Q: The target is 8-oxo-dGTP diphosphatase from Chloroflexota.

Target sequence: MKYIVNVEGAIVRGDQYLMIIRGQGEAHAGGALSFVGGKVETIENATDVLEETLRREIMEEVGIHVSEMSYVQSSHFIAGDDRVVDIVFLCRCEAGEPRIADLQEVESILWLTAAEVQEHSLCPSWTLAAMQRVEAPRHRLKW

Starting nanobody: QVQLVESGGGLVQPGRSLRLSCAASGYISEDVGMAWYRQAPGKQRELVASIASDSSPKYADSVKGRFTISRDNGKNTVYLQMNSLKPEDTAVYYCNVFPAWYWGQGTQVTVSS

Modelled complex:
Amino acid sequence: MKYIVNVEGAIVRGDQYLMIIRGQGEAHAGGALSFVGGKVETIENATDVLEETLRREIMEEVGIHVSEMSYVQSSHFIAGDDRVVDIVFLCRCEAGEPRIADLQEVESILWLTAAEVQEHSLCPSWTLAAMQRVEAPRHRLKW
Amino acid sequence: QVQLVESGGGLVQPGRSLRLSCAASGYISEDVGMAWYRQAPGKQRELVASIASDSSPKYADSVKGRFTISRDNGKNTVYLQMNSLKPEDTAVYYCNVFPAWYWGQGTQVTVSS
Repeated sequence: MKYIVNVEGAIVRGDQYLMIIRGQGEAHAGGALSFVGGKVETIENATDVLEETLRREIMEEVGIHVSEMSYVQSSHFIAGDDRVVDIVFLCRCEAGEPRIADLQEVESILWLTAAEVQEHSLCPSWTLAAMQRVEAPRHRLKW
Repeated sequence: QVQLVESGGGLVQPGRSLRLSCAASGYISEDVGMAWYRQAPGKQRELVASIASDSSPKYADSVKGRFTISRDNGKNTVYLQMNSLKPEDTAVYYCNVFPAWYWGQGTQVTVSS
């Protein structure tokens, strides 16, 4: 039995979220509108591994820094032999203008309001569900 | 790791129907989101339909009312029923399981007279 831990960042600036269209590195299939994120890798001893993984993925994929991360939710599911924990953080954009820093993972970058994400033609059901859950914390934190 | 195998594609005349299947190599929990995407030659990829346990199925505007996504958890299979097919539906259709790490290799659908 093995676990995969995936972290996602809902990166907010004003009333807009940084979203990406995942692309070419996904076996040439059409990309989903998604948050930035990635898997926790097998590495040496580390603390704050979820946050550090997410900071790394954000820099690698879109080239920006985030200042604060707030846990939103986690979910567990099974896919074949993989047991997956998916963790969503709300992240405050700290500095920089995002760019496509990993051409294999990111096809495009979009700043979208929550409503625009939910109505976007490439927004799958699971991204829509996650967007609905990040809005309350964003308002509570006045981000 | 899960393997996804699409089947059911083919050459059909406009107005006909096809049913695509995507079989997974093992148990997939009902919470897992599953989707169909397509890519036609020279066009951008697009989401066709998606399904997750905590929301209604979602469809691209171009296929609403014609296509239906469904899932048989007992057989680890997701389906795309495609009715009233049009030449514009010609594409390679791909199955995907959230997170977007698990993709099939695709099945060709060609709609032409």

A: Every structure and binding outcome here is a computed prediction rather than a measurement.

Q: Numbering each chain sequentially, how would you categorise P to A at nanobody position 57: affinity-enhancing, affinity-reducing or affinity-neutral?

A: Affinity-reducing, by prediction, so the starting design remains the parent. Neither residue at this CDR2 position touches the target steadily. The binder's S29 loses contact with the target's F77, but the contacts don't explain why.

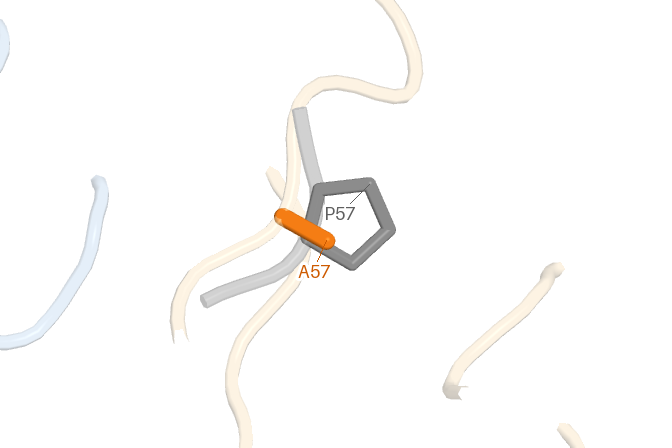
P to A at position 57, with no target residue near enough to draw; close-ups show old side chains gray, new ones orange and target residues blue. In every panel, a dashed line is a polar contact in that particular model; only those that persist from model to model count as bonds in the text.

Q: Is a candidate with G to L at position 26, I to S at 28, S to L at 29 and A to S at 35 likely to harm binding?

A: Yes, the predicted harm is large, with no reliable pose. In the parent's CDR1, S29 hydrogen-bonds to the backbone of target I78, A35 rests against target W126, and the other two only graze the target. Leucine lacks serine's hydroxyl, which may matter, but no mutation is isolated.

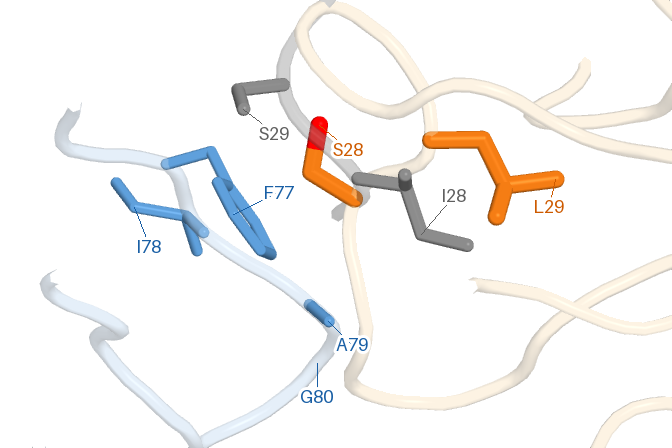
S to L at 29 and I to S at 28, overlaid on the parent's pose by target F77, I78, A79 and G80.

Q: Is the variant with S to R at position 29 and F to E at 98 a stronger binder?

A: No, it is predicted to be far weaker and finds no convincing pose. Besides changing S29, it removes a CDR3 ring that lies against the target's F77, D86 and W126. Glutamate plausibly suits neither the aromatic neighbours nor the acidic one.

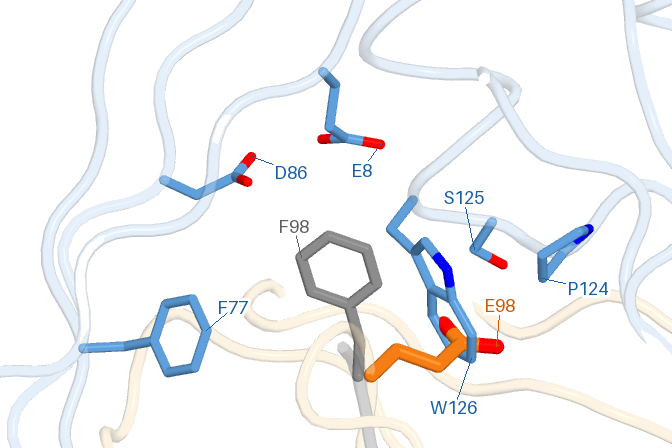
F to E at 98, overlaid on the parent's pose near target F77, D86 and W126.

Q: How would you categorise S to G at position 29 alone?

A: Strongly affinity-reducing in the model, with no dependable pose. Glycine could keep the backbone pairing with target I78, but has no side chain to hydrogen-bond there or touch target F77. This suggests that serine itself helps anchor CDR1.

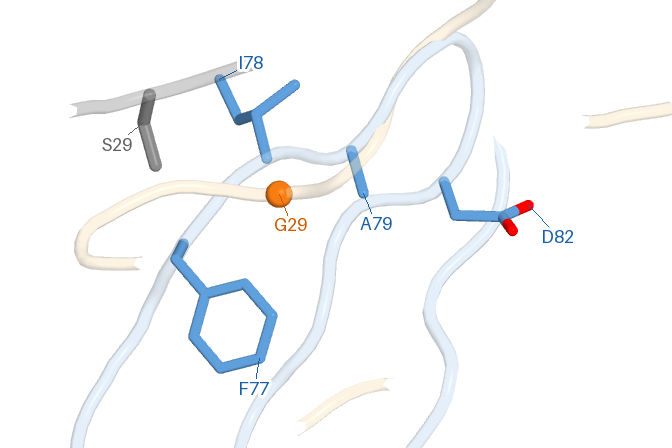
S to G at 29, overlaid on the parent's pose beside target F77, I78 and A79.

Q: Are D to A at position 54 and K to R at 58 likely to be harmful?

A: No, likely neutral, and the parent stays. Alanine gives up a CDR2 salt bridge to target R133. Arginine keeps lysine's hydrogen bonds to the target backbone at Q118, H120 and C123, as another long, positive donor might. The salt bridge looks dispensable, unless the changes offset each other.

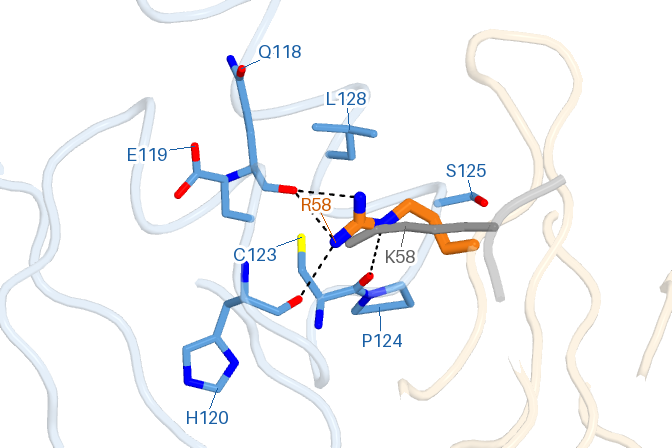
K to R at 58, with target Q118, H120, C123, S125 and L128.

Q: Does Y to H at position 27, with G to N at 33, K to L at 58 and F to Y at 98, give a stronger binder?

A: No, a weaker one is predicted, and its pose is uncertain. Leucine cannot make K58's side-chain hydrogen bonds. The parent's Y27 contact with target I78 and F98's aromatic contacts may also suffer, so the cause is unresolved.

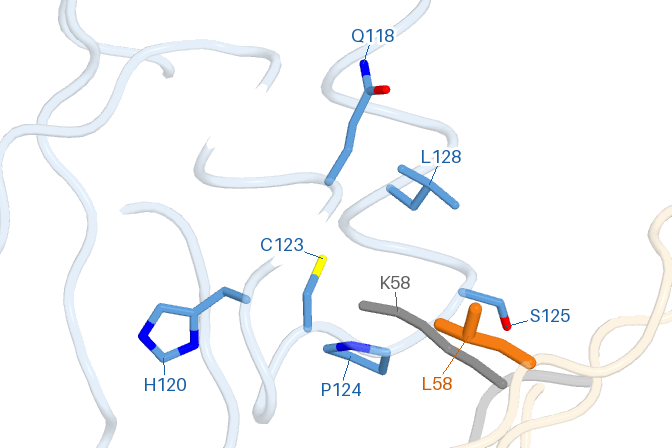
K to L at 58, with target Q118, H120, C123 and L128.

Q: How would you categorise G to P at position 33, S to N at 56, P to L at 99 and W to E at 101?

A: Strongly affinity-enhancing, as predicted, and this candidate becomes the parent. The pose shifts. In CDR1, P33 meets the target's F77 and W126, where glycine only brushed W126. In CDR2, N56 makes a backbone hydrogen bond with target S125, which serine scarcely reached.

In CDR3, position 99 leaves target F77 for N6, H28, V84 and D86, and its backbone hydrogen-bonds to target K39. W101 used to lie against that lysine and target I4, N6 and V84, whereas E101 forms a salt bridge with it. Filling space and pairing charges could both help, but the credit is shared.

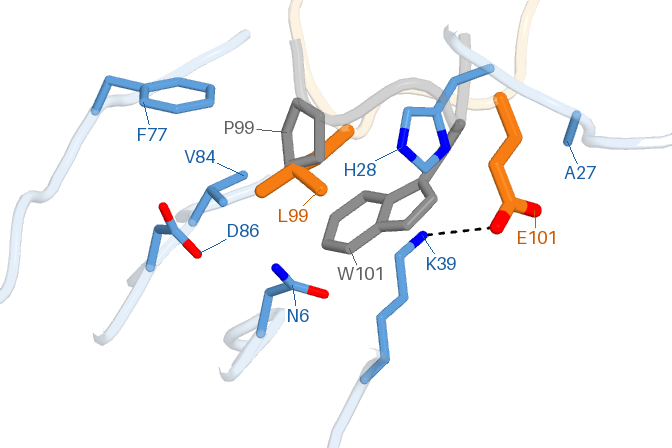
P to L at 99 and W to E at 101, with target N6, H28, K39, V84 and D86.

Q: Are S to Y at position 50 and I to N at 51 likely to be harmful?

A: Yes, severe harm is predicted, and no clear pose emerges. CDR2's S50 nestles against the target's P124 and W126 and hydrogen-bonds to S125, which I51 only skims. Tyrosine may be too bulky there, though asparagine could also unsettle the fold.

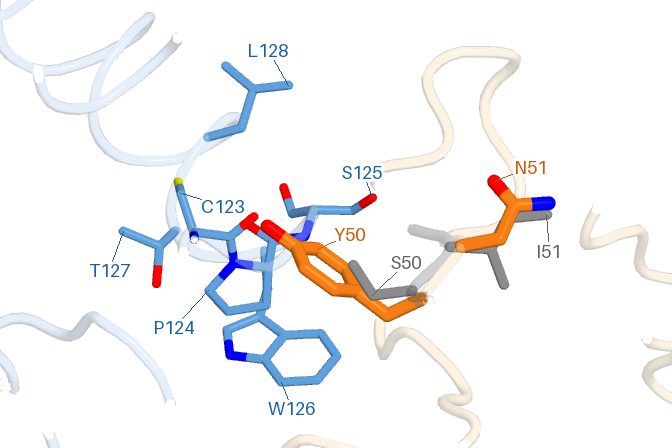
S to Y at 50 and I to N at 51, overlaid on the parent's pose by target P124, S125 and W126.

Q: Is the variant with I to F at position 28 and A to S at 100 a stronger binder?

A: Yes, it is predicted to be stronger and becomes the parent. Isoleucine touched target A79, and the broader ring also covers G80, plausibly suiting a surface with so little side chain. Position 100 trades a faint contact with target H28 for one with D82. Neither mutation is tested alone.

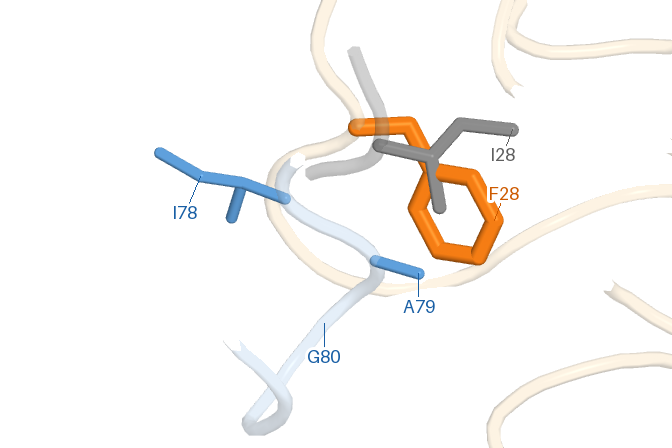
I to F at 28, with target I78, A79 and G80.

Q: How would you categorise A to S at position 35 with I to T at 51?

A: Affinity-neutral in the prediction, so the parent is kept. Serine, nearly as small as alanine, still sits against target W126. Threonine, like isoleucine, only brushes the target's S125 and W126.

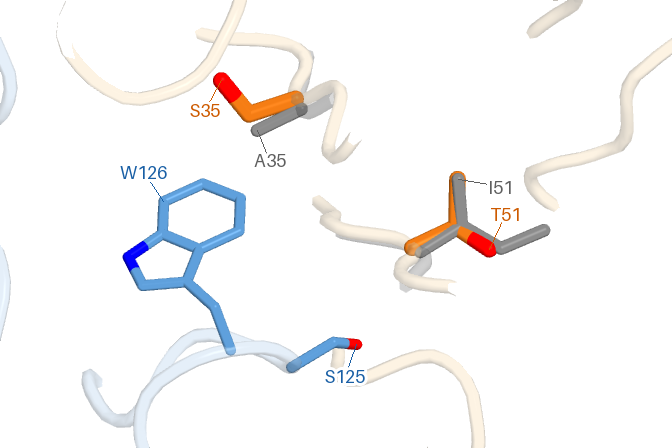
A to S at 35 and I to T at 51, with target S125 and W126.

Q: Are A to L at position 35, S to Y at 50, D to K at 54 and P to V at 57 likely to be harmful?

A: Yes, very harmful by prediction, leaving no trustworthy pose. Positions 54 and 57 hardly reach the target in the parent, but 35 and 50 both adjoin its W126. Enlarging them may crowd that ring, consistent with the earlier tyrosine at 50.

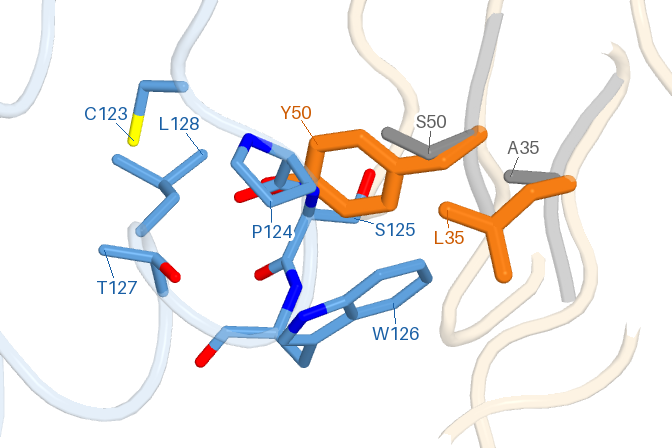
S to Y at 50 and A to L at 35, overlaid on the parent's pose near target P124, S125 and W126.

Q: Is the variant with N to Y at position 96 a stronger binder?

A: Yes, stronger in the model, and it becomes the parent. Asparagine at the base of CDR3 made no lasting contact, while tyrosine reaches the target's A29 and W126. The ring probably fills an empty space, outweighing lost contacts such as binder F98 with target F77.

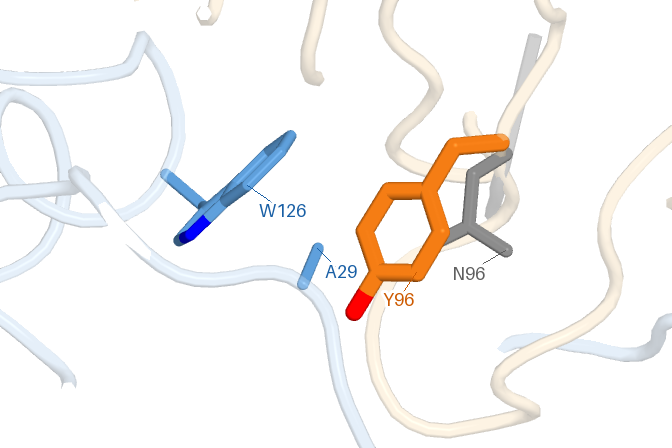
N to Y at 96, with target A29 and W126.

Q: How would you categorise S to M at position 29 with P to M at 33?

A: Sharply affinity-reducing by prediction, with no settled pose. Methionine cannot reproduce the serine hydroxyl's bond to target I78, and is longer and more flexible than the proline against target F77 and W126. Either change could be responsible.

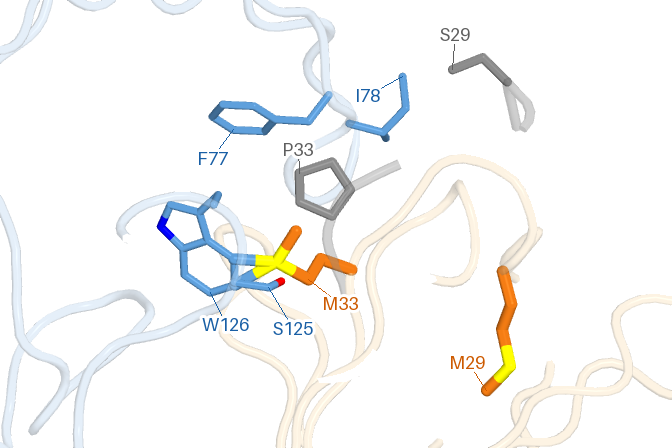
P to M at 33 and S to M at 29, with target F77, I78 and W126.

Q: Are A to I at position 52, P to A at 57 and Y to F at 59 likely to be harmful?

A: No, likely beneficial, and this is the new parent. Isoleucine offers more nonpolar surface to the target's S125 and W126, which alanine already touched. Positions 57 and 59 stay marginal. The binder's I51 and N56 gain hydrogen bonds to target S125, while S55 loses one. Alanine at 57 was unfavourable alone in the starting design, so its effect may be outweighed or depend on context.

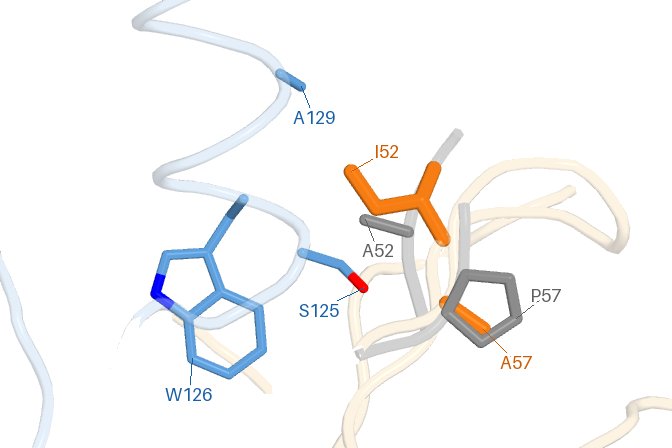
A to I at 52 and P to A at 57, with target S125, W126 and A129.

Q: Does Y to L at position 27, with S to I at 29 and V to R at 97, give a stronger binder?

A: No, it is predicted to be much weaker, without a credible pose. The parent's Y27 and S29 grip the target's I78 to G80 stretch, while V97 only grazes its F77 and A79. Losing serine again is a likely cause, though the other mutations may contribute.

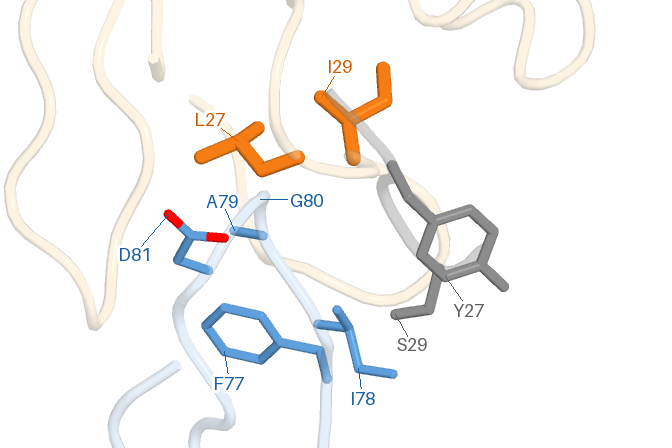
Y to L at 27 and S to I at 29, overlaid on the parent's pose along target F77 to D81.

Q: How would you categorise P to Q at position 33?

A: Strongly affinity-reducing, the model predicts. Glutamine still touches the target's F77 and W126, but the binder's S50 and N56 lose hydrogen bonds to target S125. Compact, rigid proline may fit the aromatic pair better and help keep CDR2 seated.

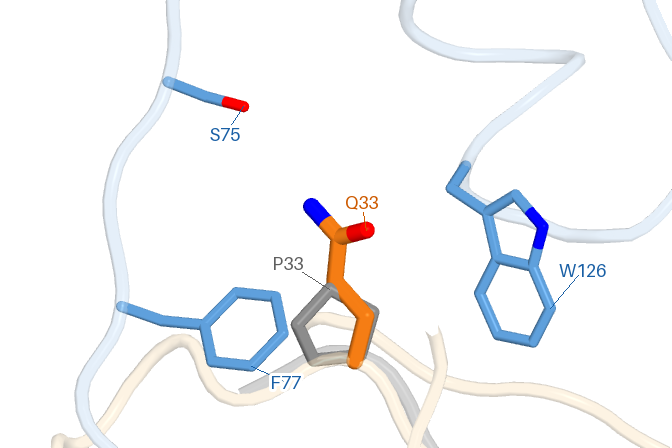
P to Q at 33, with target S75, F77 and W126.

Q: Are F to Y at position 28 and I to M at 52 likely to be harmful?

A: Yes, likely harmful, so the parent stands. Both keep their contacts, with tyrosine adding target G80 and methionine adding A129. However, binder N56 loses hydrogen bonds to target S125, and S29 has less contact with target I78. The extra reach may nudge these anchors out of place.

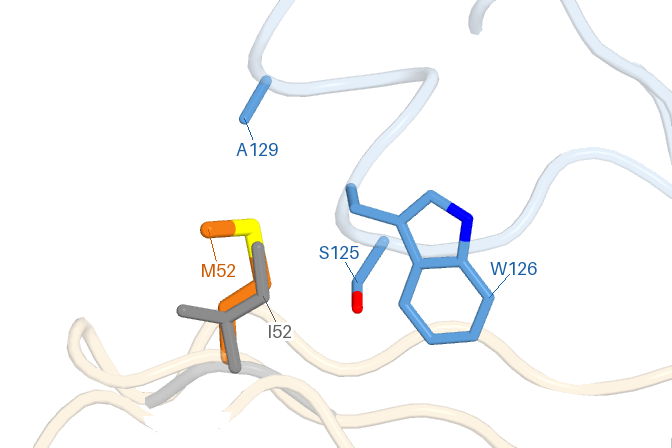
I to M at 52, with target S125, W126 and A129.

Q: Which design is best overall?

A: The parent carrying F28, P33, I52, N56, A57, F59, Y96, L99, S100 and E101. It is predicted to bind far better than the start, with a confidently modelled interface.

Its sequence: QVQLVESGGGLVQPGRSLRLSCAASGYFSEDVPMAWYRQAPGKQRELVASIISDSNAKFADSVKGRFTISRDNGKNTVYLQMNSLKPEDTAVYYCYVFLSEYWGQGTQVTVSS

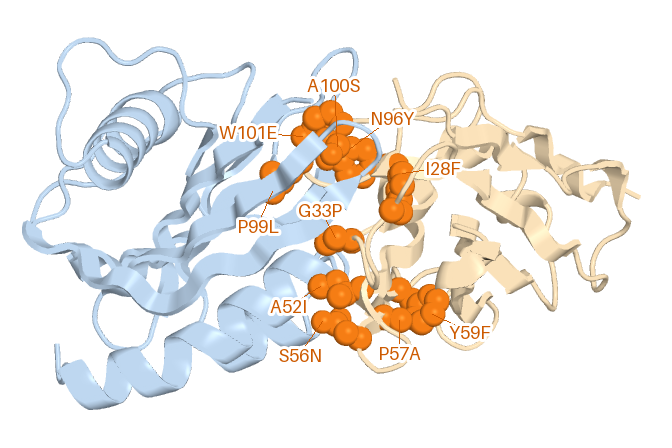
The final complex, with the target pale blue, the binder pale orange and side chains that differ from the start as orange spheres.

Q: What does this target want from a binder?

A: The predictions favour compact residues at binder positions 33 and 35, proline and alanine or serine respectively, against the target's F77 and W126. Aromatics at 96 and 98 also meet W126. Along target I78 to G80, they favour serine at 29, supported by rings at 27 and 28.

Around target S125, the favoured design has small, polar S50, nonpolar I52, hydrogen-bonding N56 and a long, positive side chain at 58. Its CDR3 sets L99 against target V84 and acidic E101 against target K39, though these gains are never separated.

The predictions argue against replacing S29 or P33. Less certainly, since those mutations come in groups, they disfavour bulk at 35 or 50, leucine at 58 and an acid at 98.